# Fitting an antibody Fv to a Nudix hydrolase

The target is a Nudix hydrolase family protein from Bacillales. Its site consists mostly of strands, with a hydrophobic patch and nearby loops bearing glutamates.

Target sequence: MEFWQGASAVCVNDQRQLLMVKQGTPEEVKTWALPGGGKNKDETIEECCVREVWEETGYIARAIRELHVKHTQIEPFRVQVHYILIEIVGGNINIQDPDDLLSEWNG

Starting Fv: VH: QVQLQQSGAEVKKPGESLKISCKGSGYSFTDHWIGWVRQMPGKGLEWMGIILPDNNDIRYSPSFQGQVTISADKSISTAYMQWSSLKASDTAMYYCARNKPYRLGGIKIPSISLFAIWGQGTMVTVSS VL: DIQMTQSPSTLSASVGDRVTITCRASQSIDDLLAWYQQKPGKAPKLLIYQTSELQSGVPSRFSGSESGTEFTLTISSLQPDDFATYYCQQTYTSPLTFGQGTKLEIK

Modelled complex:
């Protein structure tokens, strides 16, 4: 049984909405979910979280603190998913208004 | 469209070798687990083992460890099951199936999980 | 190994009936339980995964639930297409064992 670690980003705006992305493989129906993904070998879990937010949204984030760790077993892995509170500190995708980011937000 | 195409039915005698195939198309072959399931005539489904072609990670059910060989050839997107010496008790339908990755929220975990996509099956008959 | 025990082995029912099929795990498997339908001469078809999630294209008359280590597949109003053999499978740990099957026959 191998360890598999990942991070999910929790970012809440002033209107108490969550930052979310529409995800799915080409053969799946895409659904809204928290930004996140699996940790690479040479990064911390916080770096993983920030990287996944960048890759999926184009926003630059700063990790604030860990909120929760979900533990489960899903063959062949022992799974840990870290839920990390973040804040948006910048971005390189057409950010004209921080509230426009909320078109990807669900609350 | 995602498909698994299995090789045709086989009629064999005890002691003969056999290699059956499962060709995947319409998806990234190396990124998904391919599992093998046996169904003896009139019986239920038995999980035999599974392979991840990317790194040749192969896992066998204890009941089948040492009884069969699972392998894959990435260059032709094909998984195999192989017997070195068939027995009459190997008479069965053999299915290959591709996993459905587990999703925990927005995170895709490359787990061995459910079989959403199945081959059509290969009937193997072993008799004197 | 985790044993999956289905009951009943055979069930006779009429079109329009509400039927339930149960599957008991020999230990906790979290929610990692699938249900498959199989018709003679055909490959199994995934119906439900993660206890209660309907696979795409599966009619809403199929549903799944759990209580502890006992899992239930329910068909709310049987249709002629539903007469088949049903299998549960745990996907929690290797070997990924199936139940022995429940044959649903026309009365």
């Amino acid at each position: 049984m191998e360890f598999w670690q990942g991070a999910s980003a929790v970012c809440v705006n002033d209107q108490r909405q969550l930052l979310m992305v529409k995800q799915g493989t080409p053969e799946e129906v895409k659904t809204w979910a928290l930004p996140g993904g699996g940790k690479n070998k040479d990064e911390t879990i916080e770096e993983c979280c920030v990287r996944e937010v960048w890759e999926e949204t184009g926003y630059i984030a700063r990790a604030i603190r860990e909120l929760h760790v979900k533990h489960t077993q899903i063959e062949p892995f022992r799974v840990q998913v870290h839920y990390i509170l973040i804040e948006i500190v910048g971005g390189n995708i057409n950010i004209q208004d921080p509230d426009d980011l909320l078109s990807e937000w669900n609350g | 469209q995602v498909q698994l195409q299995q090789s045709g039915a086989e009629v064999k005698k005890p002691g003969e070798s056999l290699k059956i195939s499962c060709k995947g198309s319409g998806y990234s072959f190396t990124d998904h687990w391919i599992g093998w399931v046996r169904q003896m005539p009139g019986k239920g489904l038995e999980w035999m083992g599974i392979i991840l072609p990317d790194n040749n990670d192969i896992r066998y059910s204890p009941s089948f460890q040492g009884q069969v060989t699972i392998s894959a050839d990435k260059s032709i997107s094909t998984a195999y099951m192989q017997w070195s010496s068939l027995k009459a008790s190997d008479t069965a339908m053999y299915y290959c199936a591709r996993n459905k990755p587990y999703r925990l929220g927005g995170i895709k975990i490359p787990s061995i999980s459910l079989f959403a996509i199945w081959g059509q099956g290969t009937m193997v008959t072993v008799s004197s | 190994d985790i044993q999956m025990t289905q009951s009943p082995s055979t069930l006779s029912a009429s079109v329009g009936d509400r039927v339930t099929i149960t599957c008991r795990a020999s230990q906790s498997i979290d929610d990692l339980l699938a249900w498959y339908q199989q018709k003679p001469g055909k490959a199994p078809k995934l119906l439900i995964y993660q206890t209660s999630e309907l696979q795409s294209g599966v009619p809403s008359r199929f549903s799944g639930s759990e209580s502890g280590t006992e899992f239930t597949l329910t068909i709310s109003s049987l249709q002629p297409d539903d007469f088949a053999t049903y299998y549960c499978q745990q996907t929690y740990t290797s070997p990924l064992t199936f139940g022995q099957g429940t044959k649903l026959e026309i009365k």

Antibody residues carry H: or L: for heavy or light chain and are numbered sequentially along each; target residues have no prefix. All structures are computed, and each effect reflects a model's assessment of the interface, not a measurement.

At the start, CDR-H3 lies across W4, I74, F77, V79 and V81, while the light chain meets T72 through E75.

## Step 1: H:K108V

Replacing this CDR-H3 lysine with valine leaves the prediction essentially unchanged. The lysine only grazes W4 and T25, and the valine only W4, so little seems to be at stake. We keep the starting design.

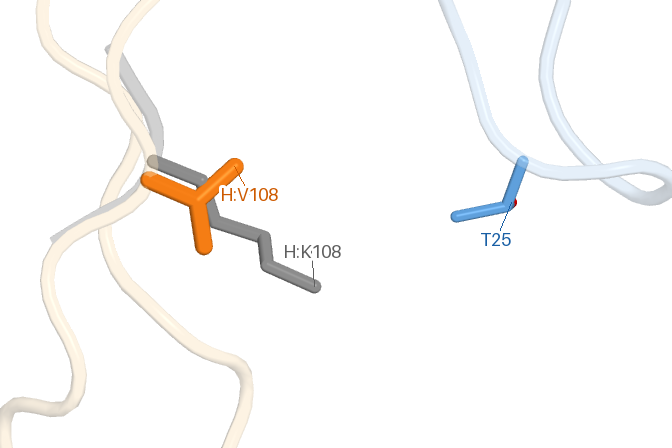
H:K108V near T25, with the old side chain gray, the new one orange and the target blue. The close-ups each come from a single predicted structure, whose polar contacts are dashed; some don't hold up in repeat predictions, and the text doesn't count them.

## Step 2: H:Y102N, H:S111G, H:I112L, L:Y92I

Together, these CDR3 mutations come out about even. H:N102 still rests on I74, and H:L112 and L:I92 retain their backbone hydrogen bonds to E75, which need no particular side chain. H:G111 gives up packing on I74 as H:I109 takes it up. The set is dropped.

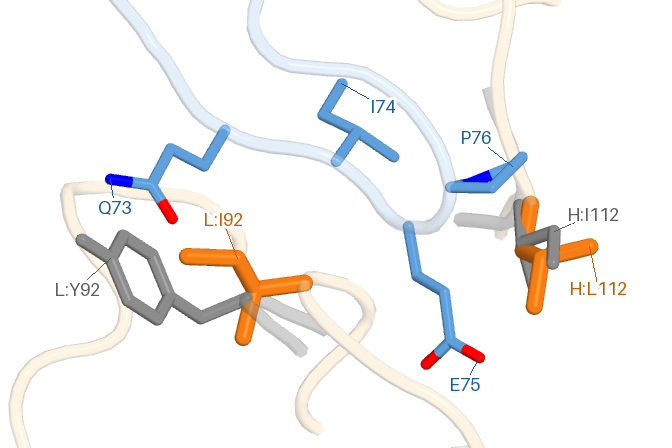
H:I112L and L:Y92I beside Q73, I74, E75 and P76.

## Step 3: H:R59K, H:Y102W, H:L104R, L:Y92N

This combination brings a large predicted loss and is discarded. The variant cannot be placed reliably, so there are no new contacts to read. H:L104 had packed against K70 and V81, where arginine might face both a like charge and a nonpolar surface, but that is only a guess.

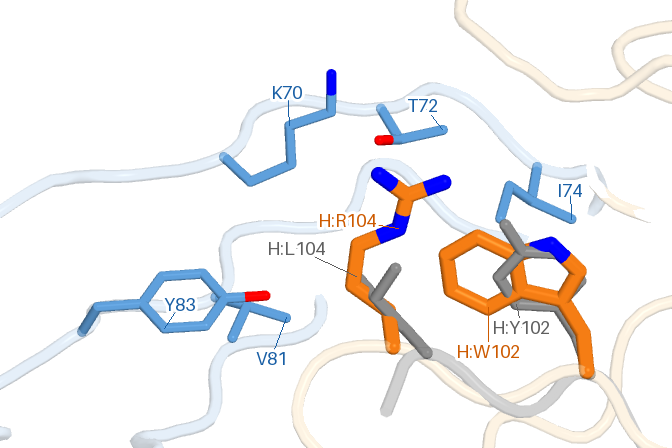
H:L104R and H:Y102W with K70, I74, V81 and Y83.

## Step 4: H:I107V

Trimming this CDR-H3 isoleucine to valine gives a predicted gain. Valine keeps W4, G37 and V81, and trades G36 for G6 and A7. Such small target residues leave the backbone exposed, and a shorter side chain may settle against it more comfortably.

Nearby, H:R103 now hydrogen-bonds to Q23 and the H:G105 backbone to Y83, although salt bridges to E28 and E75 lapse. This becomes the best design so far.

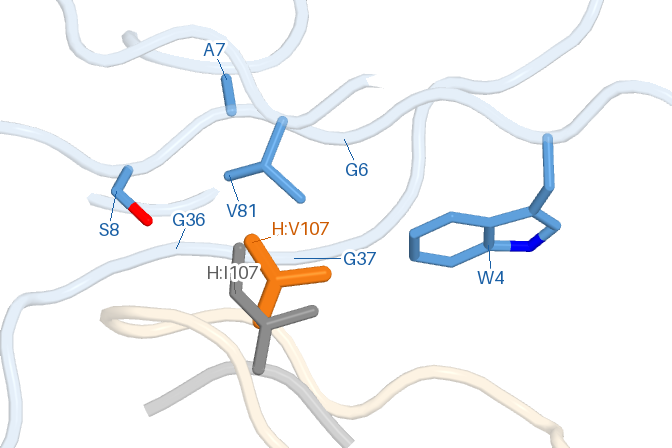
H:I107V among W4, G6, A7, G37 and V81.

## Step 5: H:K100M, H:I109L, H:P110D, L:D30L

The result is a predicted loss, and none of these is kept. H:L109 still packs on the hydrophobic patch, but aspartate at H:110 surrenders proline's packing against the W4 and F77 rings. In CDR-L1, leucine cannot reproduce the salt bridge to K70 or the hydrogen bond to T72. Either mismatch could outweigh the salt bridges gained elsewhere.

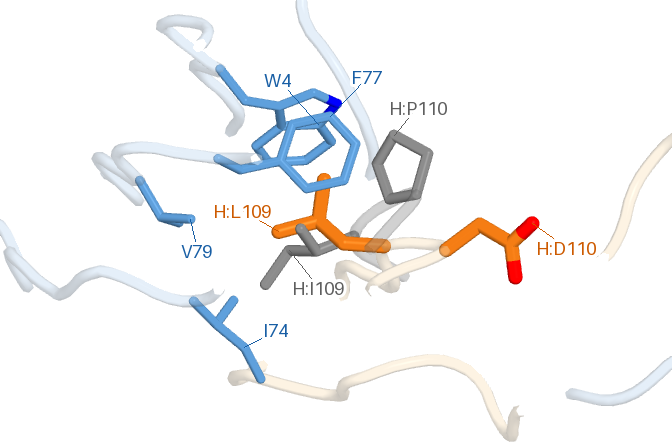
H:I109L and H:P110D against W4, I74, F77 and V79.

## Step 6: H:S111G, L:T93E

This pair yields a predicted gain and joins the best design so far. The mutated residues' own contacts do not explain it: H:111 stops packing on I74, and L:93 loses its hydrogen bond to Q73. The benefit may be indirect, since H:I109 reaches I74, H:L104 returns to K70 and L:S94 hydrogen-bonds to E75. Neither mutation can be credited alone.

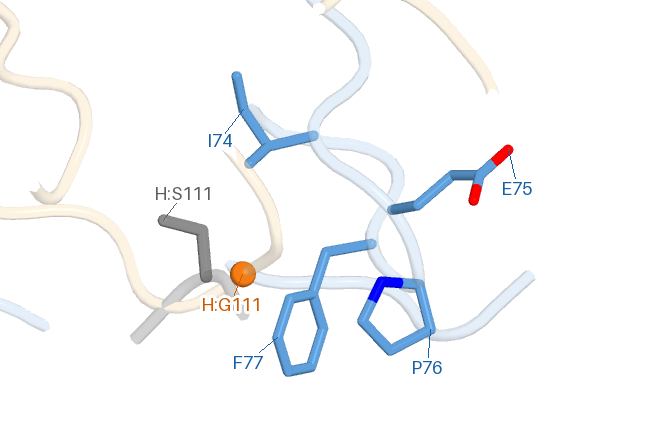
H:S111G alongside I74, E75, P76 and F77.

## Step 7: H:I112M

Methionine here makes no appreciable predicted difference. It preserves isoleucine's packing and backbone hydrogen bond with E75 and adds packing on P76. As with leucine in step 2, the backbone may matter more than the exact hydrophobic side chain. Isoleucine stays.

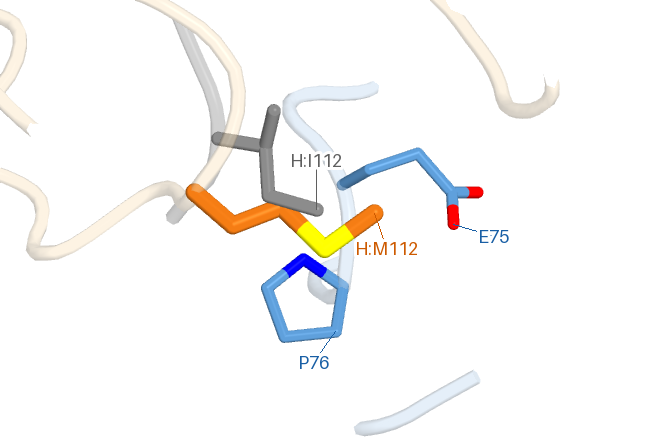
H:I112M next to E75 and P76.

## Step 8: H:Y102H, H:L104I, L:D30E, L:L32K

A predicted gain follows, and all four mutations enter the best design so far. H:H102 holds I74 as tyrosine did, and L:E30 preserves the hydrogen bond to T72. H:I104 extends its packing from K70 and V81 to Y83. L:K32 stays against I74 and adds a hydrogen bond to T72, a natural role for lysine's greasy stem and polar tip. These additions plausibly help, though neither is tested alone.

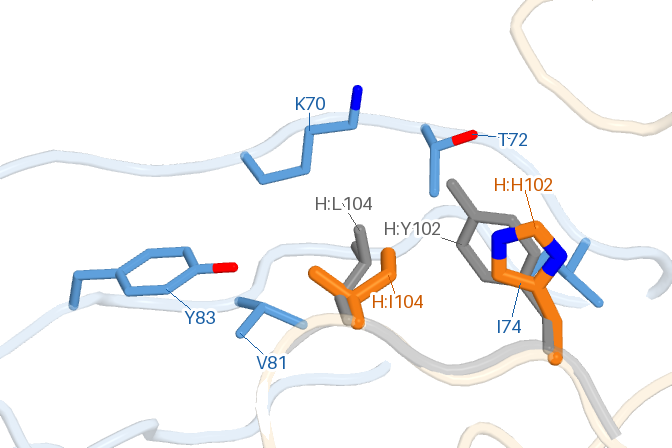
H:L104I and H:Y102H facing K70, I74, V81 and Y83.

## Step 9: L:S56T, L:E93D

The prediction holds roughly level, so neither mutation is adopted. In CDR-L2, threonine sits on V29 just as serine did. L:D93 brings a negative charge close to E75, which glutamate only brushed; a restored salt bridge from H:R59 to E75 may offset that.

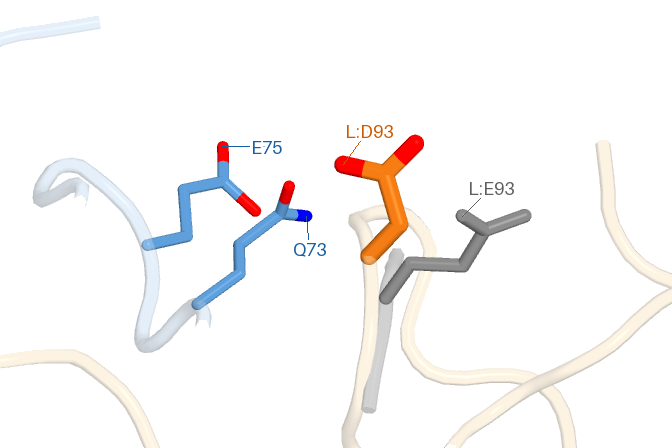
L:E93D near Q73 and E75.

## Step 10: H:I109G, H:I112M, L:S56L, L:Y92R

Here the predicted loss is large, and the set is rejected. Glycine removes the side chain that spanned W4, I74 and V79, probably leaving a hydrophobic gap. L:R92 also loses tyrosine's packing on Q73, while L:L56 adds contact with E27. H:M112 lacks the backbone bond to E75 that it kept in step 7, suggesting that the loop has shifted.

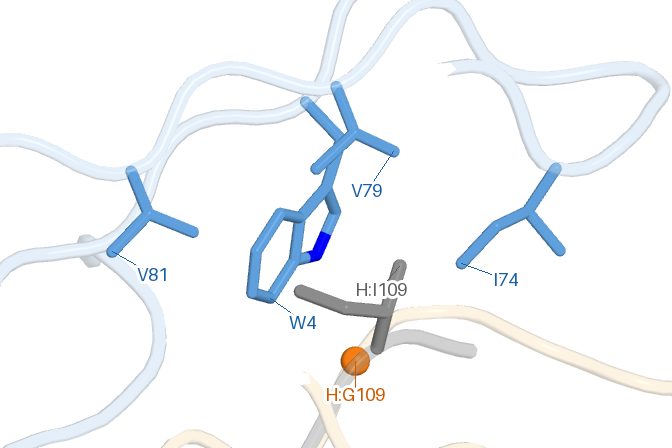
H:I109G with W4, I74, V79 and V81.

## Step 11: H:G105Y, H:G111K

Giving these CDR-H3 glycines bulky side chains causes a large predicted loss. Both glycines had only skimmed the target. Now H:K111 leans on F77, and H:Y105 occupies K70, T72 and V81, while H:I104 leaves K70 and V81 for I74. The new packing appears to displace a better arrangement, and the glycines are retained.

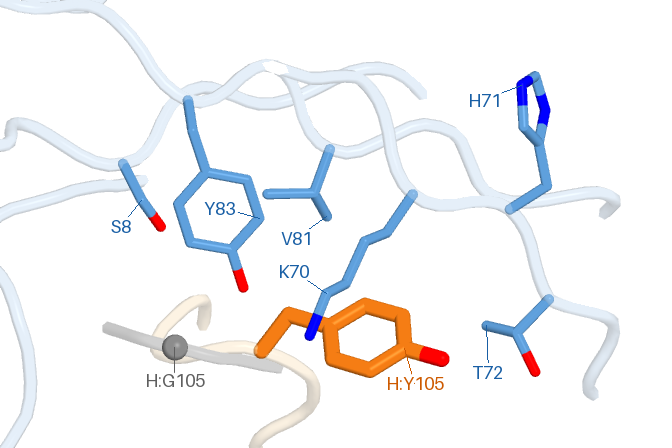
H:G105Y among S8, K70, T72, V81 and Y83.

## Step 12: H:R59E, L:E30N

These mutations produce a large predicted loss and are set aside. In CDR-H2, arginine lay at the edge of E75 and P76; glutamate puts a like charge beside E75. Meanwhile L:N30 loses the hydrogen bond to T72, and L:K32 comes off I74. Repulsion and a looser light chain may both contribute.

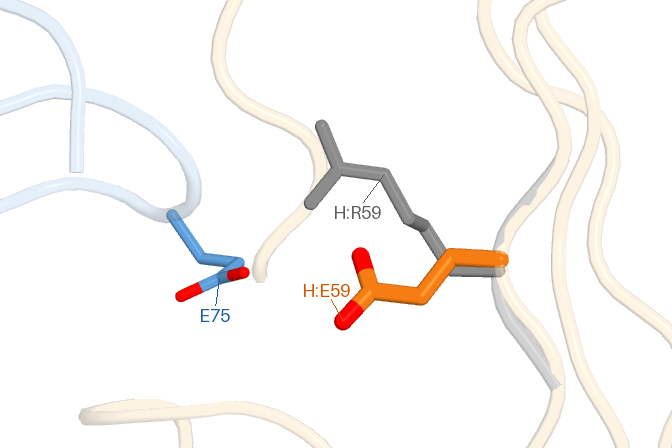
H:R59E near E75, with the old binder laid onto the new pose.

## Step 13: H:R59S, H:R103K, H:G106E, L:E93Y

The variant shows a large predicted loss and is not kept. H:G106 had made a backbone hydrogen bond to Q23. Glutamate instead presses against V21, Q23 and A33 through G36, close to E56, probably a costly place for a negative charge. H:K103 also drops the E28 salt bridge, H:S59 makes no lasting contact, and L:Y93 finds M1.

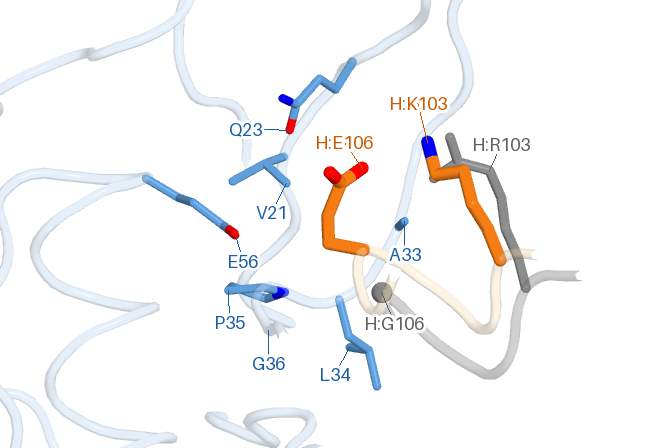
H:G106E and H:R103K with V21, Q23, A33 through G36, and E56.

## Step 14: H:G105R, H:G106A, H:I117P, L:S94R

A large predicted loss rules out this set, and no dependable pose emerges to explain it. Replacing the glycines or introducing proline could distort CDR-H3, and arginine may disrupt the hydrogen bonding between L:S94 and E75.

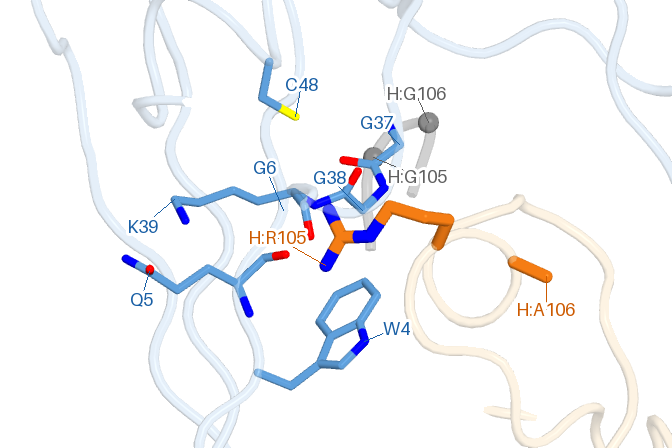
H:G106A and H:G105R near W4, G6, G37 and G38, with the variant laid onto the earlier design's pose.

## The resulting design

The best design overall comes from step 8, a large predicted gain over the start with a confidently modelled interface. It carries H:Y102H, H:L104I, H:I107V, H:S111G, L:D30E, L:L32K and L:T93E.

Final Fv: VH: QVQLQQSGAEVKKPGESLKISCKGSGYSFTDHWIGWVRQMPGKGLEWMGIILPDNNDIRYSPSFQGQVTISADKSISTAYMQWSSLKASDTAMYYCARNKPHRIGGVKIPGISLFAIWGQGTMVTVSS VL: DIQMTQSPSTLSASVGDRVTITCRASQSIEDKLAWYQQKPGKAPKLLIYQTSELQSGVPSRFSGSESGTEFTLTISSLQPDDFATYYCQQTYESPLTFGQGTKLEIK

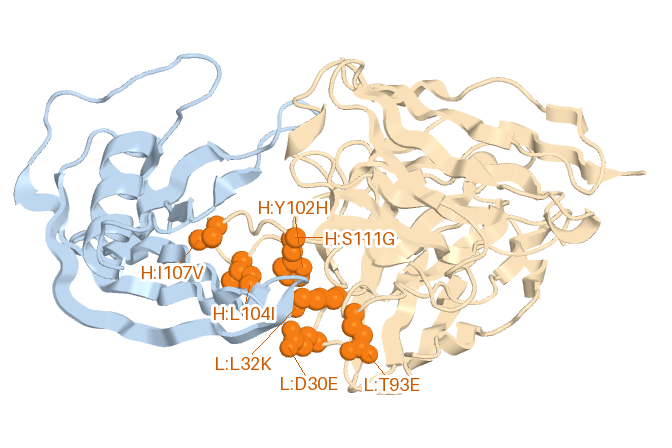
The final complex, with the target pale blue, the binder pale orange and side chains that differ from the start as orange spheres.

## What this target wants

The predictions favor compact hydrophobic side chains on CDR-H3: H:I104 against K70, V81 and Y83, H:V107 between W4 and G37, H:I109 across W4, I74 and V79, and H:P110 on the aromatic rings. Only the valine's benefit is isolated by a single mutation.

Around this core they favor hydrogen-bonding side chains at L:30 and L:32 for T72 and at L:94 for E75, with H:R98 and H:R103 facing E27 and E28. H:112 tolerates several hydrophobic residues while its backbone holds E75.

Judging from combined mutations, the predictions discourage bulk at the glycines H:105, H:106 and H:111, stripping or charging the hydrophobic core, and acidic residues at H:59 or H:106, where they meet the target's own glutamates.